User: The target is ribosome-binding factor A from the Terrabacteria group, a protein that helps the small ribosomal subunit mature.

Target sequence: MSIKTERLANLLVKEISSILMTEIKDEDIKFVTITHLDLSSDLSYAKVYCTVLNDENRDKCIHDLNGAKGFIRSELMKRKLEMRKIPELNFVFDESIDYGNKIEKIIKEIHEND

Starting nanobody: QVQLQESGGGLVQAGGSLKLSCTASGLTGDIIQMGWFRQIARKKREFVASILRDDGLSNYLDSVKGRFIISRDDAKNTLYLQMNSLKPEDTAVYYCAAMGLVAIGGPKRYSHYWGQGTQVTVSS

Here is the predicted structure of the unmutated complex.
């Protein structure tokens, strides 16, 4: 991503995070963290990487987020962001959380074993 | 790595108040979001409240909205939950939770952390 596109992606992360905190009532979306966002250079598409604290609800949360993507995009448009257009959104789980949790388990096992 | 420790739980009569604390230790600089969950015996953990680190925006379970207040003291790396107008149905083990960066070299990696829990019991 270019520096300009990266700046716009970071703006979108901040604004989407705000919408999730303030405008979404779905209980399965309550503790969602956006880790990063891949924004296309023509601003038409954004892949939104996120995590959920309760892994048992991962699929439900991602399904609900994508079911709400039209509403979220509409809320973004109301904020009159300094962008030429607001992208279509696709929410995906950030697989790096699984890797991080695995590393922490390995570190714990090393410390517990001689 | 981040470690979370809750305190402030206890027994209180209905209508009373408690303030829970959660102190974070370890590599806490990259915590993105913190929150509170609660668990009634043999039920799933239930979301109670969360707060974003950067702008302090917060969100609440509908049944606690207006009664509970989440807040942070960044200087002390401490998360708070002020619980007012407590009801017997608020009886649960309360857990502090955080989502943050794993501070090991290389690409950014994220993990979630849980505290051990603190019991809140509200008698009628």
């Amino acid at each position: 991503m270019s520096i300009k596109t990266e700046r716009l992606a970071n703006l979108l992360v901040k604004e989407i995070s705000s919408i999730l905190m303030t405008e979404i009532k779905d209980e399965d979306i309550k503790f969602v963290t956006i880790t990063h966002l891949d924004l296309s250079s023509d601003l038409s598409y954004a892949k939104v990487y996120c995590t959920v604290l309760n892994d048992e609800n991962r699929d439900k949360c991602i399904h609900d987020l994508n079911g709400a993507k039209g509403f979220i995009r509409s809320e973004l448009m109301k904020r009159k962001l300094e962008m030429r257009k607001i992208p279509e959104l696709n929410f995906v789980f950030d697989e790096s959380i699984d890797y991080g949790n695995k590393i922490e388990k390995i570190i714990k096992e090393i410390h517990e074993n001689d | 790595q981040v470690q979370l420790q809750e305190s402030g739980g206890g027994l209180v009569q209905a209508g009373g108040s408690l303030k829970l604390s959660c102190t974070a230790s370890g590599l806490t600089g990259d915590i993105i979001q913190m929150g509170w969950f609660r668990q009634i015996a043999r039920k799933k953990r239930e979301f109670v409240a969360s707060i974003l680190r950067d702008d302090g925006l917060s969100n609440y379970l509908d049944s606690v909205k207006g009664r509970f207040i989440i807040s942070r003291d960044d200087a002390k790396n401490t998360l708070y939950l002020q619980m007012n107008s407590l009801k017997p149905e608020d009886t649960a083990v309360y857990y502090c939770a955080a989502m943050g960066l794993v501070a090991i070299g290389g690409p950014k990696r994220y993990s979630h952390y849980w505290g051990q829990g603190t019991q809140v019991t509200v008698s009628s």

Where is the site?

Advisor: It spans target strand residues T33 and T35, loop residues K30, F31 and L53, and helical patches around M21 and N101. All structures here are computed, and so is every verdict on whether a mutation strengthens, weakens or maintains binding. Numbering is sequential along each chain, with no antibody scheme. Each mutant is built on, and compared with, the best design so far, the incumbent.

User: What do Q33E, N59V and R109S do to the nanobody?

Advisor: The mutant is predicted to bind far worse, with no reliable pose. In the incumbent, Q33 hydrogen-bonds to the target's T33 and V32 backbone, N59 bonds to target K30, and R109 rests on target Y99. Glutamate and valine cannot donate side-chain hydrogen bonds as those amides can, which may matter, but no mutation is isolated.

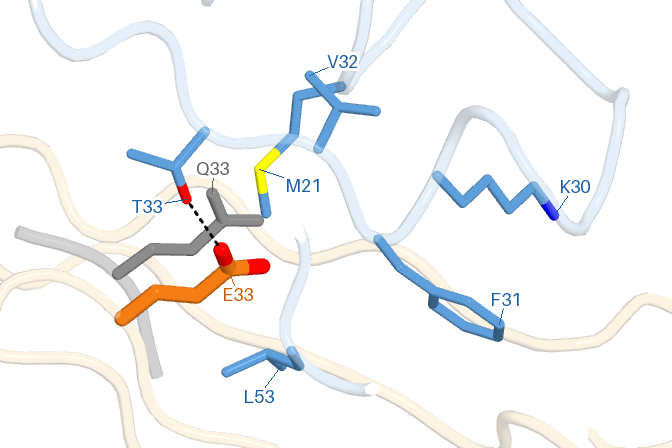
Q33E near target F31, V32 and T33, with the old side chain gray, the new one orange and target residues blue. Only one of the repeated predictions is pictured each time, with dashes for its possible hydrogen bonds; the text goes by what most predictions agree on, which may be fewer bonds.

User: And L57I, K108P and S111G?

Advisor: They are predicted to bind worse together. I57 keeps target S18 and trades T22 for M21, while P108 loses a faint touch on target S96. G111 has no hydroxyl to bond with target N101. The bonds from Q33 to the target's V32 backbone and from N59 to K30 also go, so weakened polar anchoring is a plausible cause.

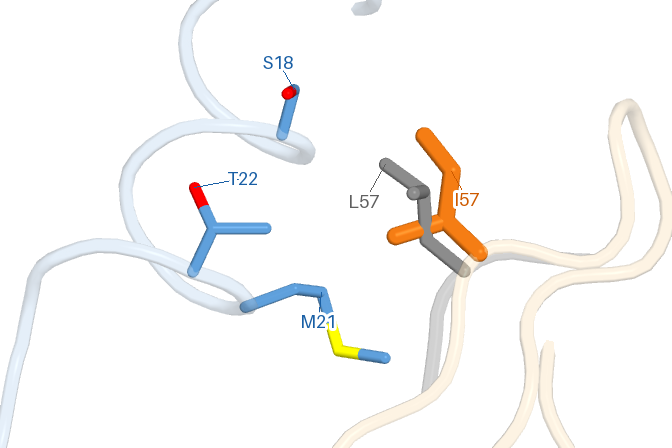
L57I beside target S18, M21 and T22.

User: What about S58T?

Advisor: It is predicted to bind about the same, so the incumbent stays. Either side chain in this CDR2 position only grazes target M21. New contacts elsewhere, Q1 with target I107 and K44 with target E56, bring no evident gain.

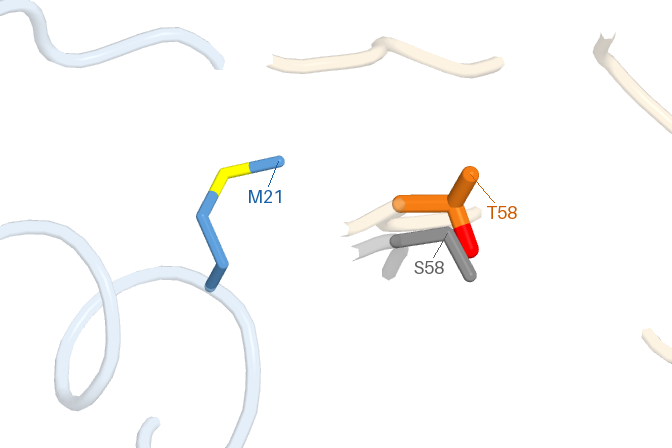
S58T next to target M21.

User: And the same substitution at 50, S50T?

Advisor: Here the design is predicted to bind far worse, and no dependable pose emerges. S50 in CDR2 lies against target F31, which binder Q33, F37 and F47 also surround. That crowded spot may have no room for an extra methyl group.

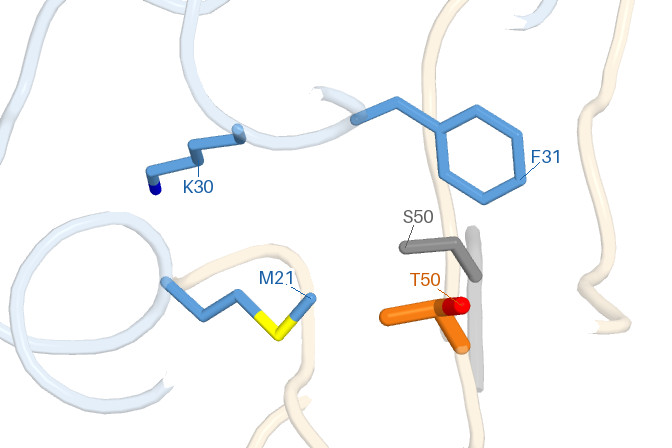
S50T with target M21, K30 and F31.

User: How does M99T fare?

Advisor: This mutant is predicted to bind better and becomes the incumbent. In CDR3, methionine reaches target T33 and T51, whereas threonine meets only T33. Losing a contact does not explain a gain, though a short, polar side chain may sit more comfortably against these strand threonines.

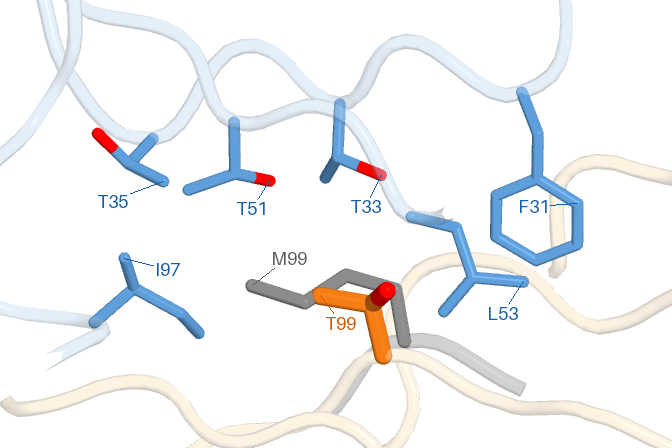
M99T among target T33, T35, T51 and L53.

User: What if N59H, A97G and Y110H are added?

Advisor: The combination is predicted to bind worse. H59 keeps the bond to target K30, but G97 largely gives up alanine's packing on target L53, and H110 loses tyrosine's bond to the target's T35 backbone. Q33 loses its bond to target V32 too. A new backbone bond from R45 to target N54 apparently fails to compensate.

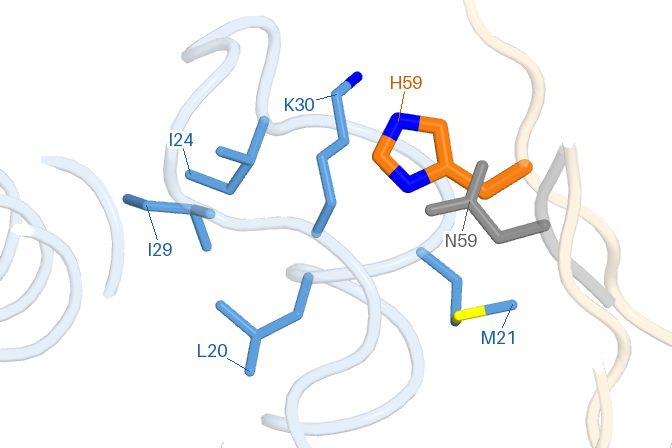
N59H near target M21 and K30.

User: And V102A, R109H and Y113G?

Advisor: These are predicted to bind worse, and the pose shifts. V102 and Y113 both lie against target E104, with the tyrosine also hydrogen-bonding to it, and their small replacements lose that hold. H109 meets target G100 instead of Y99. Farther away, F47 leaves target F31 and N59 loses its K30 bond, suggesting that CDR3 helps seat the whole nanobody.

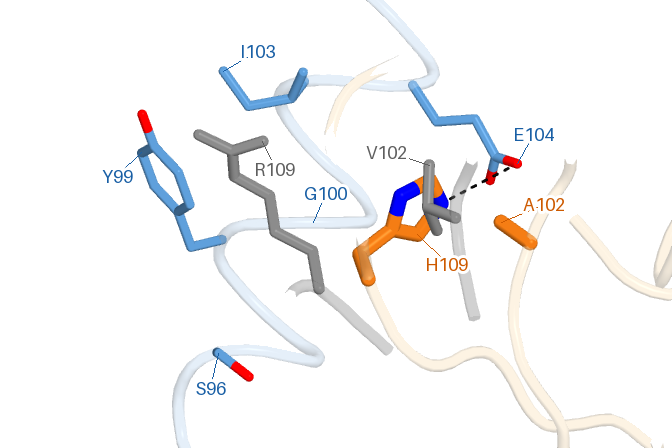
R109H and V102A by target Y99, G100 and E104.

User: What happens with V102E, R109Y and H112D?

Advisor: The mutant is predicted to bind better, and all three carry forward. Where arginine met target Y99, Y109 lies along the helix at G100, I103 and E104 and hydrogen-bonds to E104. E102 retains only a faint touch on E104. D112 keeps histidine's contacts with target L53 and I97 and its backbone bond to N101, while Y110 gains target I97. A ring against the helix is an attractive explanation, but its share is not isolated.

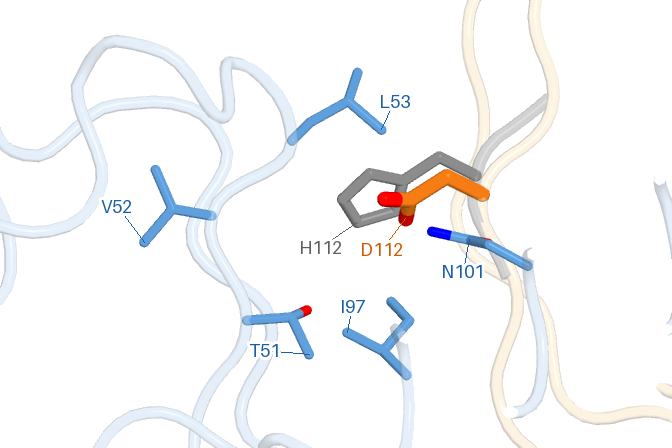
H112D near target L53, I97 and N101.

User: What does S111G do alone?

Advisor: It is predicted to bind far worse. Serine's bond to target N101 disappears, glycine merely brushes target I97, and Q1 loses target H111. The hydroxyl probably anchors CDR3 to the helix, and glycine may also loosen the loop.

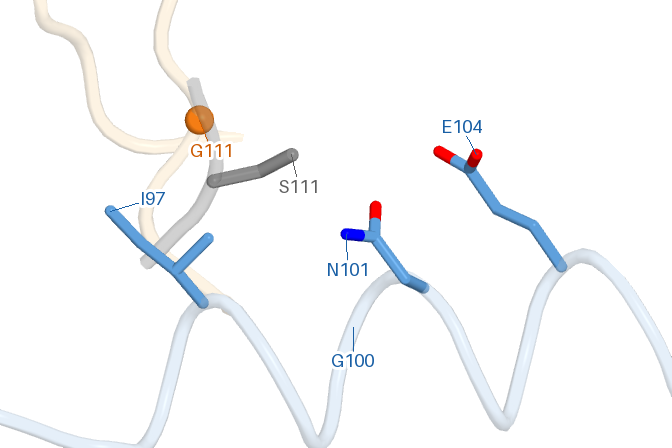
S111G beside target I97 and N101.

User: How about S58A, T99V and Y110M?

Advisor: That mutant is predicted to bind far worse. A58 still only skims target M21, but V99 moves from target T33 to L53. M110 preserves packing on target T35 and I97 without tyrosine's bond to the T35 backbone. Q33 also loses its bond to target V32, and E102 approaches the like-charged target E104. Greasy contacts seem a poor substitute for hydrogen bonds along these strands.

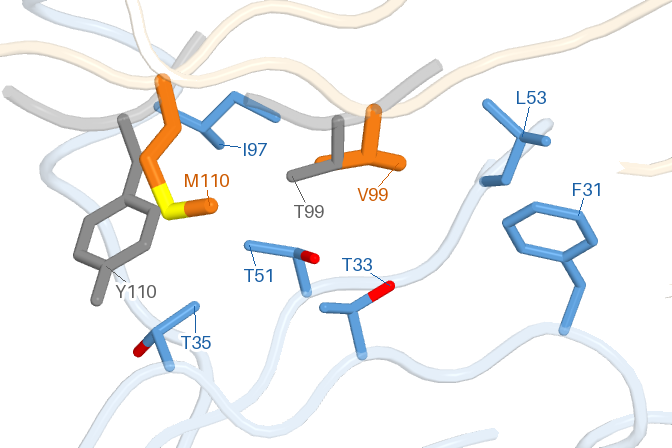
Y110M and T99V with target T33, T35, L53 and I97.

User: And T99N?

Advisor: It is predicted to bind far worse. Asparagine still meets target T33, yet L57 loses target M21 and Y110 loses target I97. Polarity alone is evidently insufficient, and threonine's compact, branched shape may help position the surrounding interface.

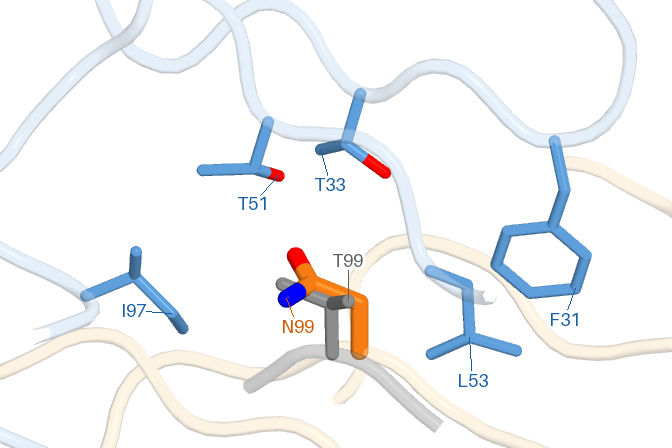
T99N near target T33, T51 and L53.

User: What of T99V, E102Y and S111G?

Advisor: Together they are predicted to bind far worse. V99 adds target L53 to T33, and Y102 reaches target I107, but G111 again forfeits the N101 bond. Packing also goes between L57, Y109 and Y110 and target M21, E104 and I97, respectively. Since S111G is so damaging alone, the other two cannot be judged here.

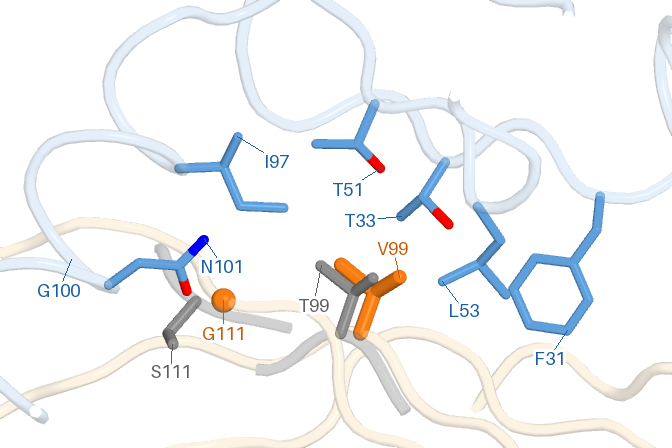
T99V and S111G with target T33, L53, I97 and N101.

User: And Q33R, T99Q and S111L?

Advisor: This set is predicted to bind far worse, without a trustworthy pose. Q33 and T99 both meet target T33 in the incumbent, and S111 bonds to target N101. All three replacements are larger, and leucine lacks a hydroxyl, so crowding and lost bonds are both plausible.

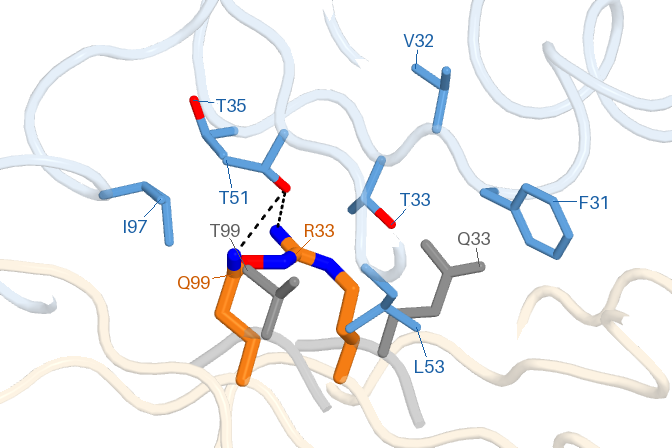
Q33R and T99Q around target F31, V32 and T33.

User: What about K108P by itself?

Advisor: Predicted binding is essentially unchanged, and the mutation is not kept. Neither residue holds a lasting target contact, though R45 gains a backbone bond to target N54. This CDR3 position seems to tolerate proline, hinting that the earlier loss with L57I and S111G arose from those companions.

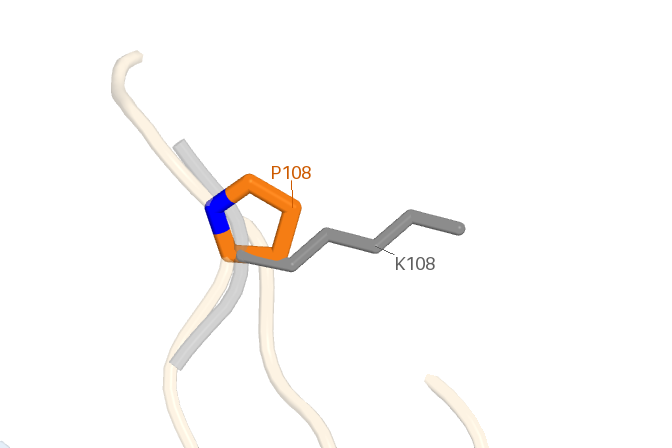
K108P, with no target residue near enough to draw.

User: How do G35S, T99D and Y109H turn out?

Advisor: They are predicted to bind far worse, and the pose is uncertain. S35 adds bulk where CDR1 glycine just reaches target F31, D99 introduces charge where threonine meets target T33, and H109 shortens the side chain bonded to target E104. Any of these could be responsible.

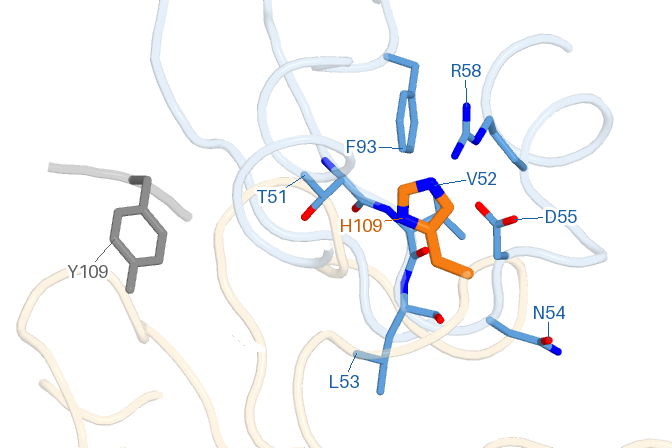
Y109H, with the mutant overlaid on the earlier design's pose and target residues including L53, N54 and D55.

User: And R53W, S58T and N59S?

Advisor: This CDR2 mutant is predicted to bind better and takes over as the incumbent. Neither residue at 53 settles on the target, T58 still grazes target M21, and S59 preserves asparagine's M21 contact and K30 bond. Elsewhere, Y113 gains a bond to target E104 and Q1 reaches target K108, although E102 nears E104 and L57 leaves target T22. The mutated residues' own contacts do not explain the gain.

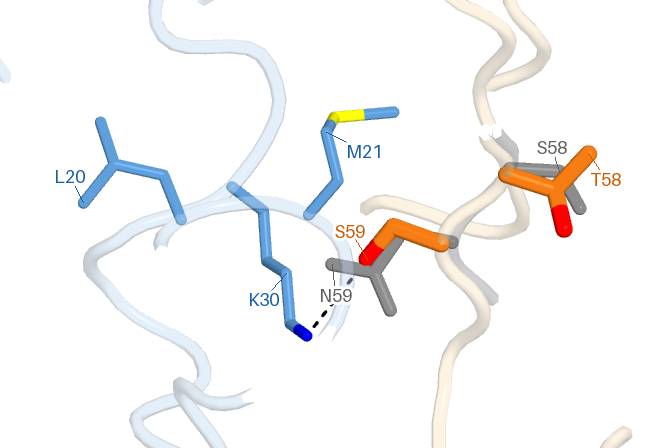
N59S and S58T near target L20, M21 and K30.

User: What does A97V do?

Advisor: It is predicted to bind about equally well, so alanine stays. Valine adds target F31 to the L53 contact, and E102 no longer sits close to target E104. This hydrophobic patch seems to accept the extra bulk without rewarding it.

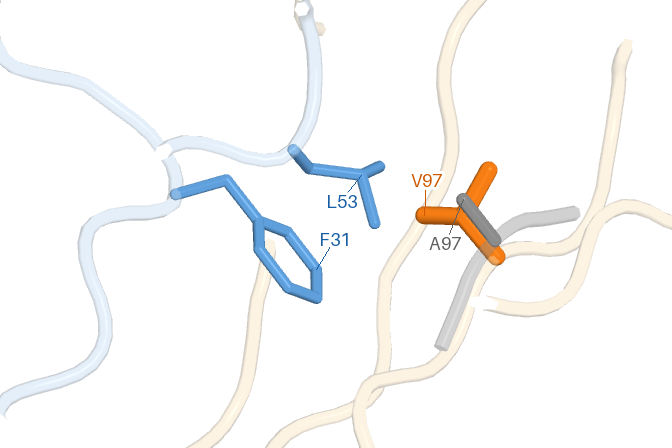
A97V beside target F31 and L53.

User: And S59N, G100V and D112H?

Advisor: The mutant is predicted to bind worse. N59 makes the same contacts as serine, and binder position 100 stays off the target. H112 keeps target L53 and I97 but lacks the backbone bond to N101. S111 also loses its N101 bond, while I32 leaves target T33 and Q1 leaves target H111. Losing the hold on N101 may be the cost, though which mutation causes it is unclear.

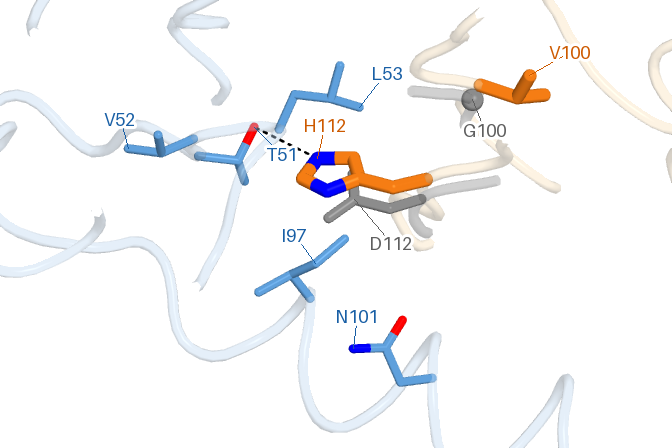
D112H and G100V with target L53, I97 and N101.

User: Which design is best overall?

Advisor: The one carrying R53W, S58T, N59S, M99T, V102E, R109Y and H112D. It is predicted to bind far better than the start, with a confidently modelled interface.

Final sequence: QVQLQESGGGLVQAGGSLKLSCTASGLTGDIIQMGWFRQIARKKREFVASILWDDGLTSYLDSVKGRFIISRDDAKNTLYLQMNSLKPEDTAVYYCAATGLEAIGGPKYYSDYWGQGTQVTVSS

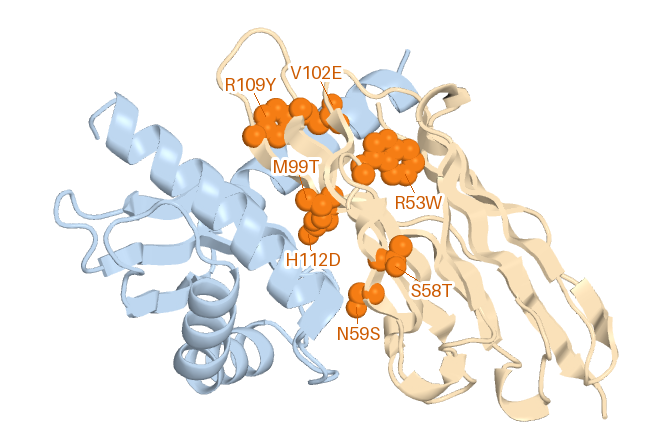
The final complex, with the target pale blue, the binder pale orange and side chains that differ from the start as orange spheres.

User: So what does this target want from a binder?

Advisor: The predictions favor hydrophobic cover with well-placed hydrogen bonds. Binder F37, F47, A97 and W114 cover target F31 and L53, while L52 and L57 cover M21. Along the target's strands, the favored residues are glutamine at 33, bonding to V32 and T33, threonine at 99, and tyrosine at 110, bonding to the T35 backbone. A small polar residue at 59 meets target K30. On the helix, serine at 111 and the backbone of D112 hold target N101, and tyrosines at 109 and 113 hold E104.

The clearest things to avoid, each tested alone, are threonine at 50, asparagine at 99 and glycine at 111. Replacing Q33, Y110 or Y113 also looks risky, though that evidence comes only from combined mutations. Threonine at 58, valine at 97 and proline at 108 are tolerated, with no predicted gain by themselves.